The binder covers a mostly acidic surface of Immunity protein 35 from Actinomycetes. Strands and loops there expose aromatic and aliphatic side chains among aspartates and glutamates, with a helix along one edge.

The target sequence is: MLPAEFRGRPRPREVVEVVEMTDLVRSWREEISRLDPRLRELVITADHGDFWHLSFDLGEVSHEAISGDLETFAFVDETGYFEDEVPAAGVPQRVVQLFA

The starting design, an 80-residue minibinder that meets this surface with two helices, is: MSESEEIFKRALERAKRAYEIPVNRGNYEQGEKIVETMARRLVKFFIKNRGVDDEKAEEWMERMIEEVLEKYEEKKRRRR

Predicted complex (target, then binder):
Amino acid sequence: MLPAEFRGRPRPREVVEVVEMTDLVRSWREEISRLDPRLRELVITADHGDFWHLSFDLGEVSHEAISGDLETFAFVDETGYFEDEVPAAGVPQRVVQLFA
Amino acid sequence: MSESEEIFKRALERAKRAYEIPVNRGNYEQGEKIVETMARRLVKFFIKNRGVDDEKAEEWMERMIEEVLEKYEEKKRRRR
């Protein structure tokens, strides 16, 4: 349900996209915890001002992903892992695999 | 500096670090693919989320690719 301030005009693009990212991260957090309970302490950090960059952190282990459109993601990080074109729905399984 | 320039600088630093890893292992092809991937996603972000016109977004992409690869061009040539 949209906020009451949405009165027949589109919301600013930044607001819509922050809500979409926040919902997506929450959904991923829930799915990751279901798939692998050891990852319930995994931290997902999203930076909405940096072409929708995300980090996934558990202790000292970190992986990163970027998007640009919230439809597909590229895992690109300092560990040397690289995988492009991961659909948003596929991100939880990939995260579980990366932290296994 | 402008918000777009700040975003670009952070993305550039990420790209430099990500590029370095396969390149230090001798895999320049993967390094180039990574930089191109990051640059194209930056363009998509600027167009979709910041309303940047296509030509300006492409200039950001070209600048990222050039600045990352310029640093490592001499390293490739020294393989002889």

All structures here are computed, and every verdict on binding is a prediction from a modeled interface, not a measurement. Each trial mutates the baseline, the best design so far, and its mutations are carried forward only if it does better.

In trial 1, what do R17N, I21L and K44H do to the starting design?

Result: They are predicted to weaken binding greatly, and the variant cannot be placed reliably. In the baseline, binder Arg17 and Lys44 form salt bridges with target Glu78 and Asp69, while binder Ile21 rests against target Glu78 and Gly80. Giving up positive charge on an acidic surface is a plausible cause.

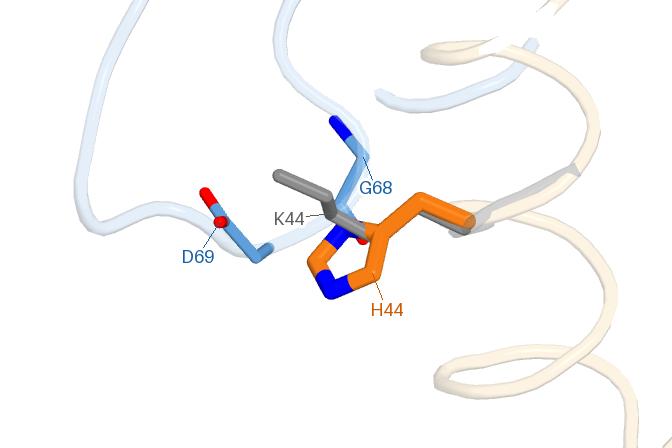
K44H overlaid on the baseline pose near target Gly68 and Asp69, with the old side chain gray, the new one orange and target residues blue. Each close-up shows one of several predicted models, with close polar atoms joined by dashes; the text counts only contacts that most of the models share.

How does trial 2 fare with A11D, M38A and F45Y?

Result: The set is predicted to be very damaging, leaving no dependable pose. Binder Ala11 and Phe45 both lie against target Phe51, Phe45 also meets target Trp52, and binder Met38 covers target Ile66. Adding a charge and a hydroxyl while shortening the methionine probably spoils this nonpolar packing.

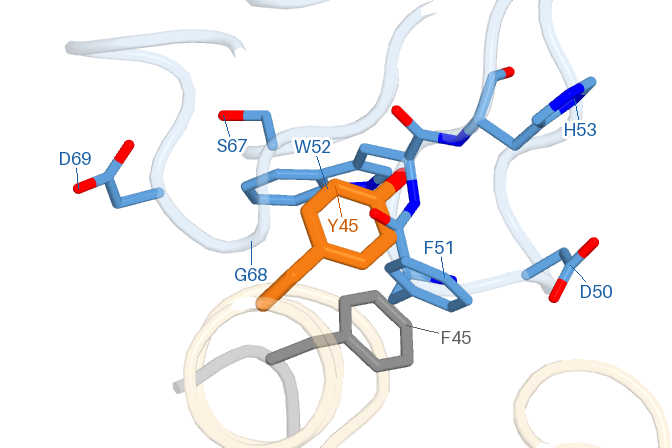
F45Y overlaid on the baseline pose near target Phe51, Trp52 and Gly68.

What follows from K33Y, F45Q and N49D in trial 3?

Result: Affinity is expected to fall sharply, and the complex becomes uncertain. Binder Lys33 had leaned on target Phe82, and binder Asn49 had touched target Glu17 and hydrogen-bonded to the Gly68 backbone. Aspartate may be repelled by that glutamate, while glutamine removes the binder's ring from the target's aromatic pair.

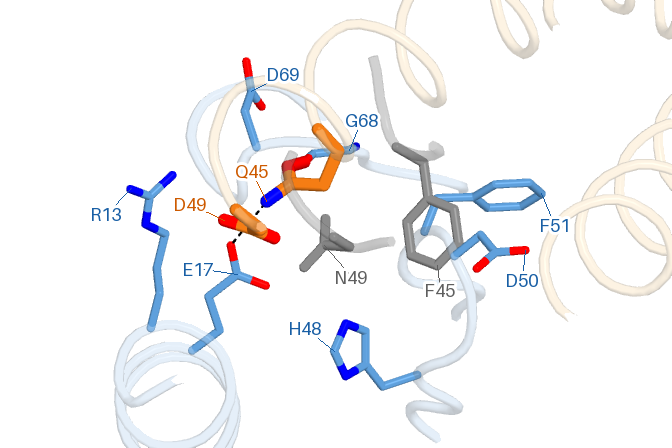
F45Q and N49D with target Glu17, Phe51 and Gly68.

Trial 4 brings I7A, R10K and F45M; how do they compare?

Result: The variant is far inferior by the score and has no trustworthy pose. In the baseline, binder Ile7 only grazes the target, and binder Arg10 hydrogen-bonds to the backbone of target Gly49. Lysine keeps the charge and methionine stays nonpolar, so side-chain shape may matter too.

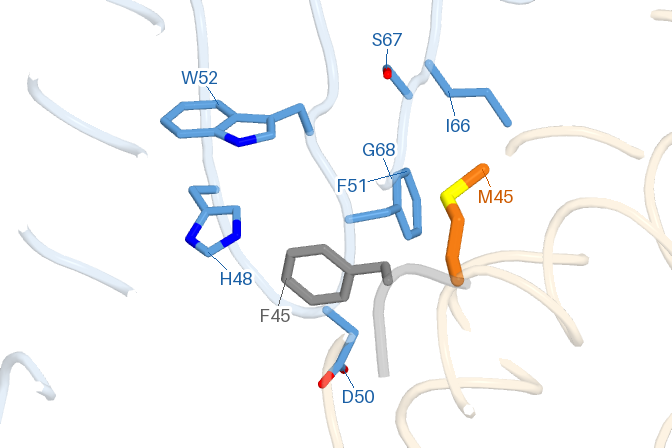
F45M with target Phe51, Trp52 and Ile66.

What happens in trial 5, with A11F, R41N and F45L?

Result: Binding is predicted to weaken severely, with the binder's position unresolved. Binder Arg41 had stretched across target Ile66, Ser67 and Thr72 through Ala74, making hydrogen bonds and a salt bridge to Asp84. Asparagine has less reach, but the other mutations also reshape the packing around target Phe51, so the blame cannot be assigned.

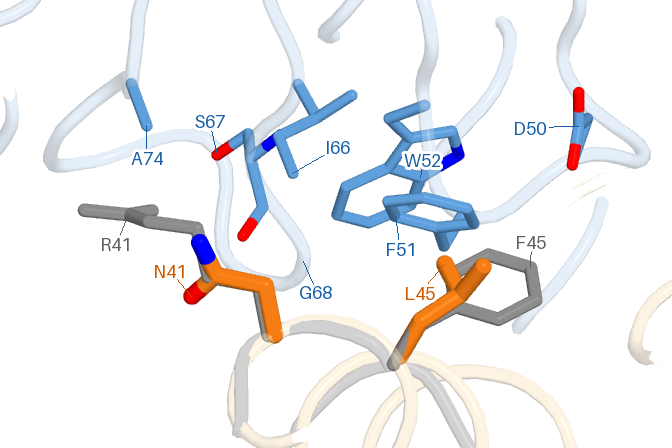
R41N and F45L overlaid on the baseline pose near target Phe51, Trp52 and Ser67.

Where do E3Y, R14Y and K48A leave trial 6?

Result: They are predicted to be highly damaging, and no convincing complex emerges. Binder Arg14 had paired with target Asp50 and Glu64 and hydrogen-bonded to His53, while binder Lys48 had bonded to the backbone of target Asp69. Losing these bonds likely outweighs any relief from removing binder Glu3, which sits near the like-charged target Glu14.

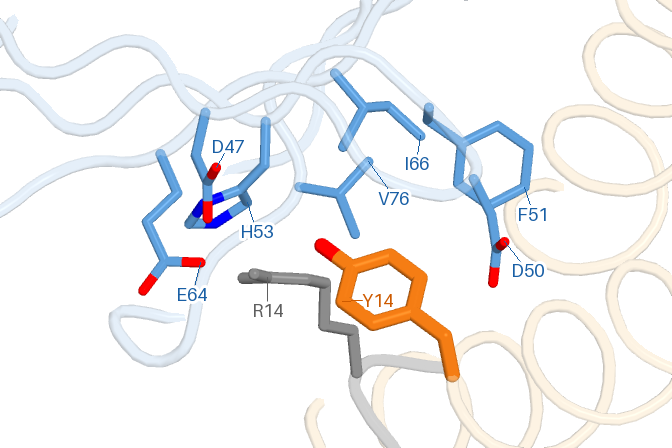
R14Y with target Asp50, His53 and Glu64.

What is the effect of R10M, I21F and L42K in trial 7?

Result: A large drop in affinity is expected, with no reliable pose to inspect. Methionine cannot make binder Arg10's side-chain hydrogen bond, and phenylalanine adds bulk where binder Ile21 met target Glu78 and Gly80. Replacing binder Leu42 with lysine puts a charge against target Phe51, which may also be costly.

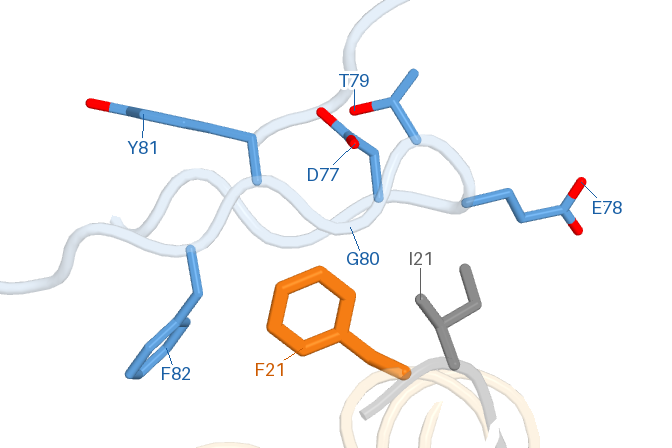
I21F overlaid on the baseline pose near target Glu78, Gly80 and Phe82.

How does the design respond to A11N, I47E and R50L in trial 8?

Result: It is inferior by the score. Binder Asn11 hydrogen-bonds to target Asp50 and touches Trp52, in place of alanine's contact with Phe51. Binder Glu47 makes no lasting contact where isoleucine brushed target Arg13. Binder Leu50 lies against that arginine but forfeits the salt bridge to target Glu14. The new contacts apparently fail to repay the losses.

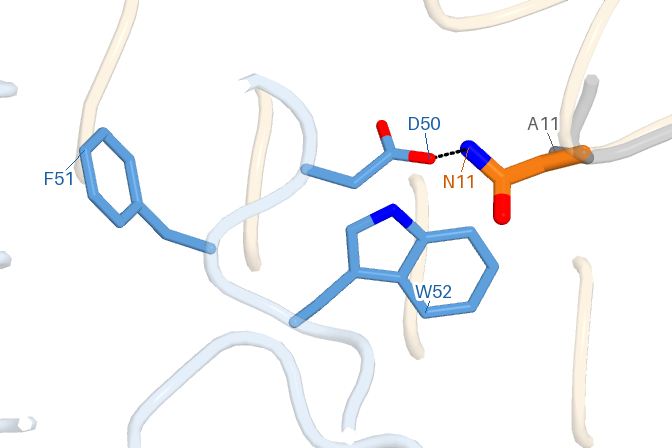
A11N with target Asp50, Phe51 and Trp52.

In trial 9, what comes of R41S, K48W and N49E?

Result: They are predicted to weaken binding greatly, and the pose is indeterminate. Serine is too short for binder Arg41's contacts, tryptophan replaces the lysine beside target Asp69, and glutamate arrives near target Glu17. Each change makes the binder less positive, which probably suits these acidic surroundings poorly.

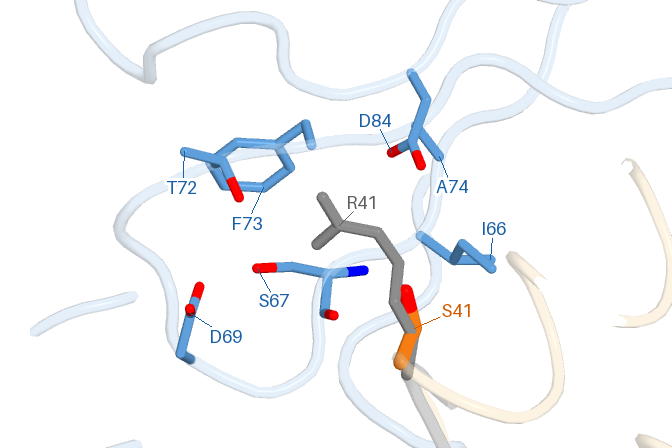
R41S overlaid on the baseline pose near target Ser67, Thr72 and Asp84.

What do R17T, K33W and R50K yield in trial 10?

Result: The combination is predicted to be very damaging, with no credible placement. Threonine cannot keep binder Arg17's salt bridge to target Glu78, and tryptophan might crowd target Phe82. Binder Lys50 could in principle still pair with target Glu14, but its own effect is unknown.

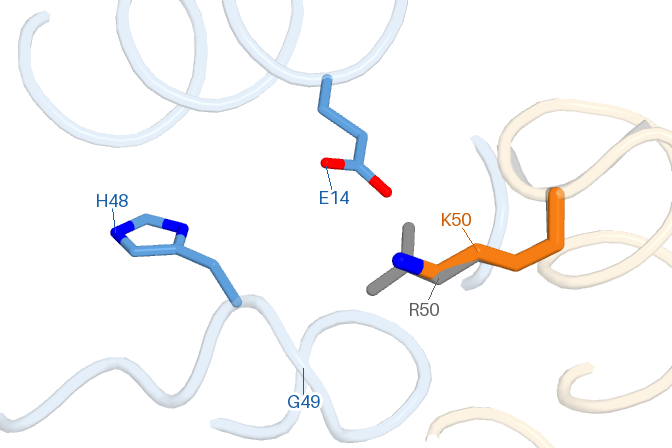
R50K overlaid on the baseline pose near target Glu14, His48 and Gly49.

How does trial 11 turn out with A18Y, M38F and R40K?

Result: The mutations are predicted to strengthen binding, and all three enter the baseline. Binder Ala18 hardly reached target Val76, whereas Tyr18 lies along target Val76, Asp77 and Glu78 and hydrogen-bonds to Glu64. Binder Phe38 keeps methionine's contact with target Ile66 and adds Val76. Binder Lys40 forms salt bridges with target Asp84 and Glu85, where arginine had no stable partner. Fuller packing and better charge pairing may both contribute.

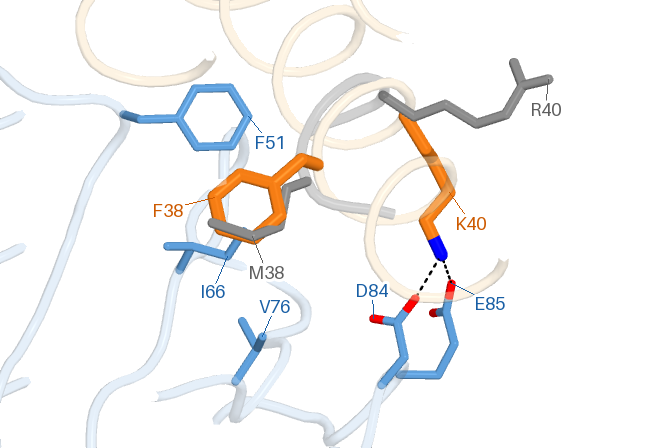
M38F and R40K with target Ile66, Val76, Asp84 and Glu85.

On this new baseline, what do E3Y, R14L and R41F do in trial 12?

Result: They are expected to reduce affinity substantially. Binder Tyr3 finds no steady partner, and binder Leu14 trades contacts with target Asp50 and His53 for packing against Phe51. Binder Phe41 covers much of arginine's footprint but loses its hydrogen bonds and its salt bridges to target Asp84 and Glu85. Nonpolar coverage seems a poor substitute for these polar interactions.

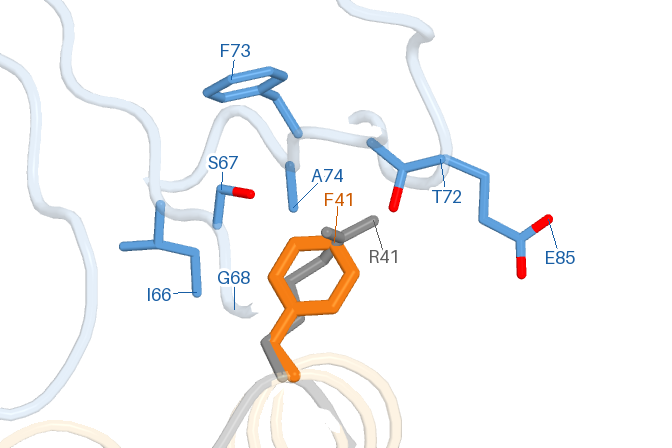
R41F with target Ile66, Ser67, Thr72 and Ala74.

What about R41I, L42H and N49P in trial 13?

Result: The variant is far inferior by the score, and its pose is unsettled. Isoleucine offers none of binder Arg41's side-chain hydrogen bonds, and histidine adds polarity near target Phe51. Proline removes binder Asn49's bond to target Gly68 and may distort the second helix.

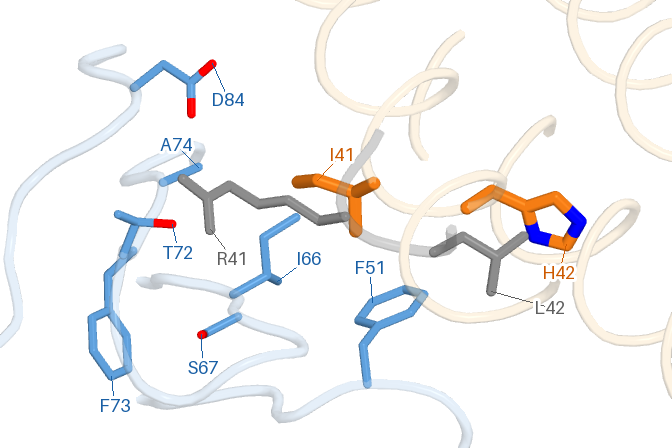
R41I and L42H with target Phe51, Ile66 and Thr72.

Trial 14 combines K33R, R41N and N49Y; what is the outcome?

Result: The set is predicted to be advantageous and becomes the baseline. Binder Arg33 stays against target Phe82. Binder Asn41 gives up arginine's salt bridges but touches target Phe51, Ser67 and Gly68, hydrogen-bonding to the Gly68 backbone as Asn49 did. Binder Tyr49 spreads over target Glu17, Asp69 and Leu70 and hydrogen-bonds to Glu20. Binder Glu3 also gains a salt bridge to target Arg13, though binder Arg50 now sits near that like charge.

R41N also appeared in trial 5, so its companions evidently matter. Here binder Phe45 is intact, and Lys40 already pairs with target Asp84 and Glu85, perhaps making arginine dispensable.

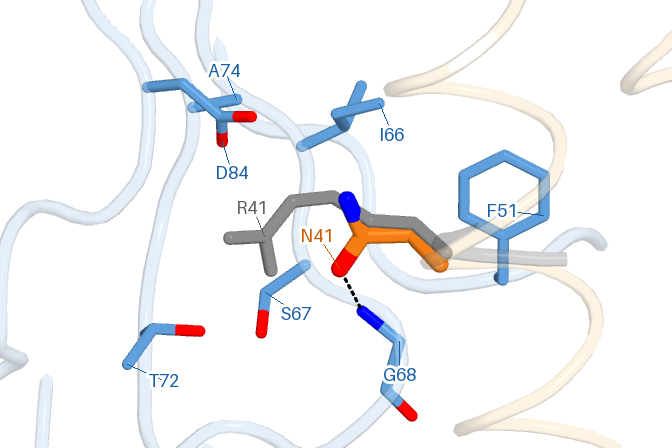
R41N with target Phe51, Ser67 and Gly68.

How do Q30S, K44R and R50S perform in trial 15?

Result: They are predicted to weaken binding markedly. Binder Ser30 loses glutamine's contact with target Phe82, and binder Ser50 loses the salt bridge that arginine now makes with target Glu17. Binder Arg44 keeps lysine's hydrogen bond to target Thr72 but pairs with Glu85 instead of Asp69. Binder Ala11, Asn41 and Leu42 all lose contact with target Phe51, suggesting that changes at the rim can loosen the center.

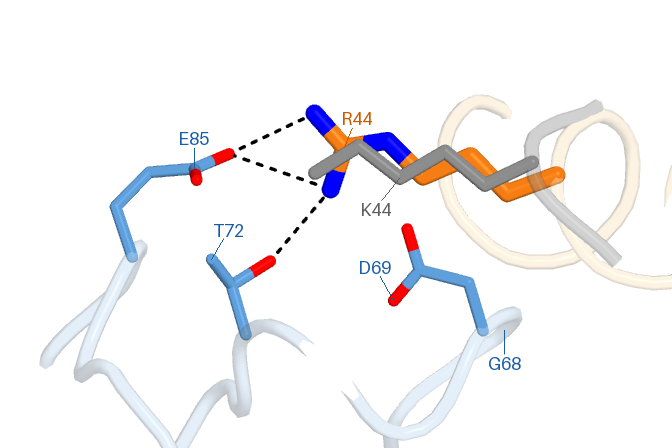
K44R with target Gly68, Asp69, Thr72 and Glu85.

What do R14F, K44M and Y49H bring in trial 16?

Result: Affinity is expected to drop steeply, and the binder shifts. Binder Phe14 touches target Phe51 and His53 without arginine's hydrogen bond. Binder Met44 keeps lysine's packing but loses its bonds to target Asp69 and Thr72. Binder His49 hydrogen-bonds to target Glu17, Trp52 and Gly68 while leaving Glu20, Asp69 and Leu70. These new bonds seem insufficient, especially as binder Ala11 and Asn41 slip off target Phe51.

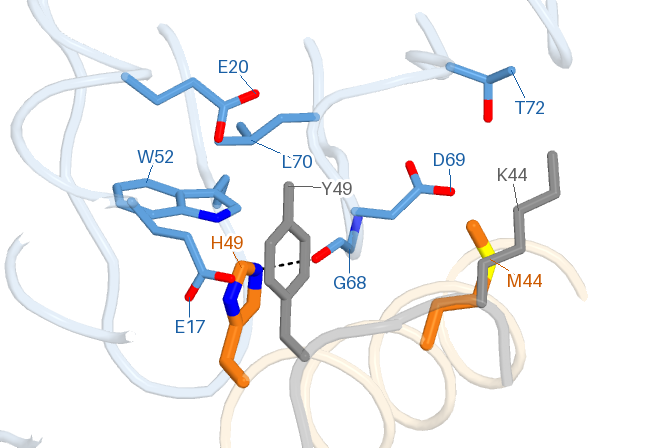
Y49H and K44M with target Glu17, Glu20, Trp52 and Asp69.

In trial 17, what results from Y18K, F45I and R50H?

Result: They are predicted to be severely damaging, leaving the complex undefined. Lysine might suit the nearby acids, but it lacks the ring that binder Tyr18 lays on target Val76. Isoleucine removes the ring facing target Phe51 and Trp52, and mostly neutral histidine is unlikely to keep binder Arg50's salt bridge.

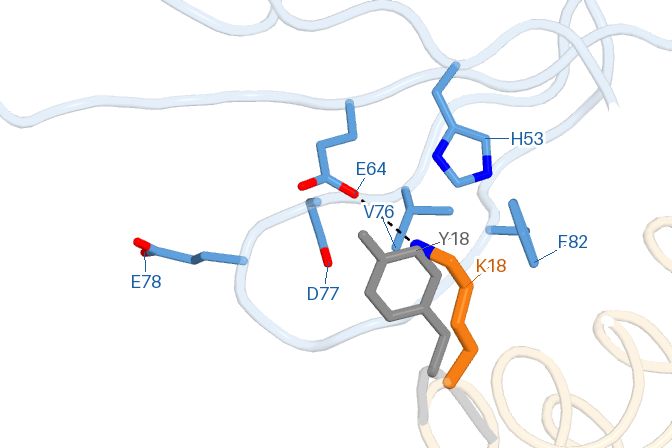
Y18K with target Glu64, Val76 and Glu78.

The best design is that of trial 14, carrying A18Y, K33R, M38F, R40K, R41N and N49Y. It is superior to the start by the score, and its interface is modeled with confidence.

Its sequence is: MSESEEIFKRALERAKRYYEIPVNRGNYEQGERIVETFAKNLVKFFIKYRGVDDEKAEEWMERMIEEVLEKYEEKKRRRR

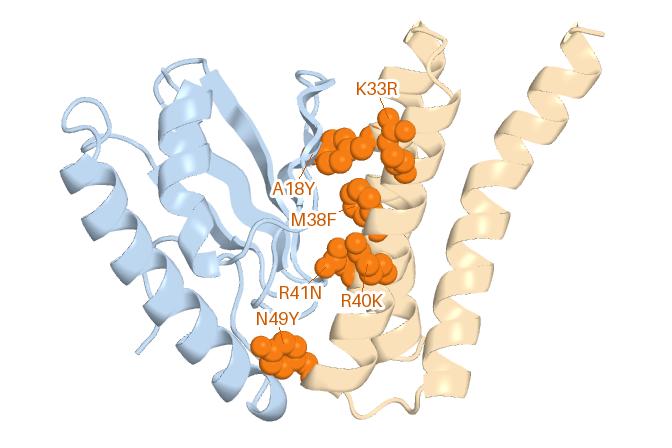
The whole final complex, with the target pale blue, the binder pale orange and side chains that differ from the start as orange spheres.

Because mutations always came in groups, what this target wants is inferred from patterns. The predictions favor a nonpolar center around target Phe51, Trp52, Ile66 and Val76, met by the binder's small Ala11, aliphatic Leu42 and aromatic Phe38 and Phe45. Every variant replacing Phe45 lacks a reliable pose. Tyrosines at binder positions 18 and 49 extend the interface, each combining ring packing with a hydrogen bond to a target glutamate.

Around this center, the predictions favor the binder's Arg14 at target His53, Lys40 at Asp84 and Glu85, Lys44 and Lys48 at the Asp69 loop, and Arg50 at Glu17. Binder position 41 appears to need a hydrogen-bond donor that reaches the target backbone, either arginine or, in suitable company, asparagine. They disfavor placing charges against target Phe51, adding acids near target Glu17, and trading the binder's bonded basic residues for nonpolar ones.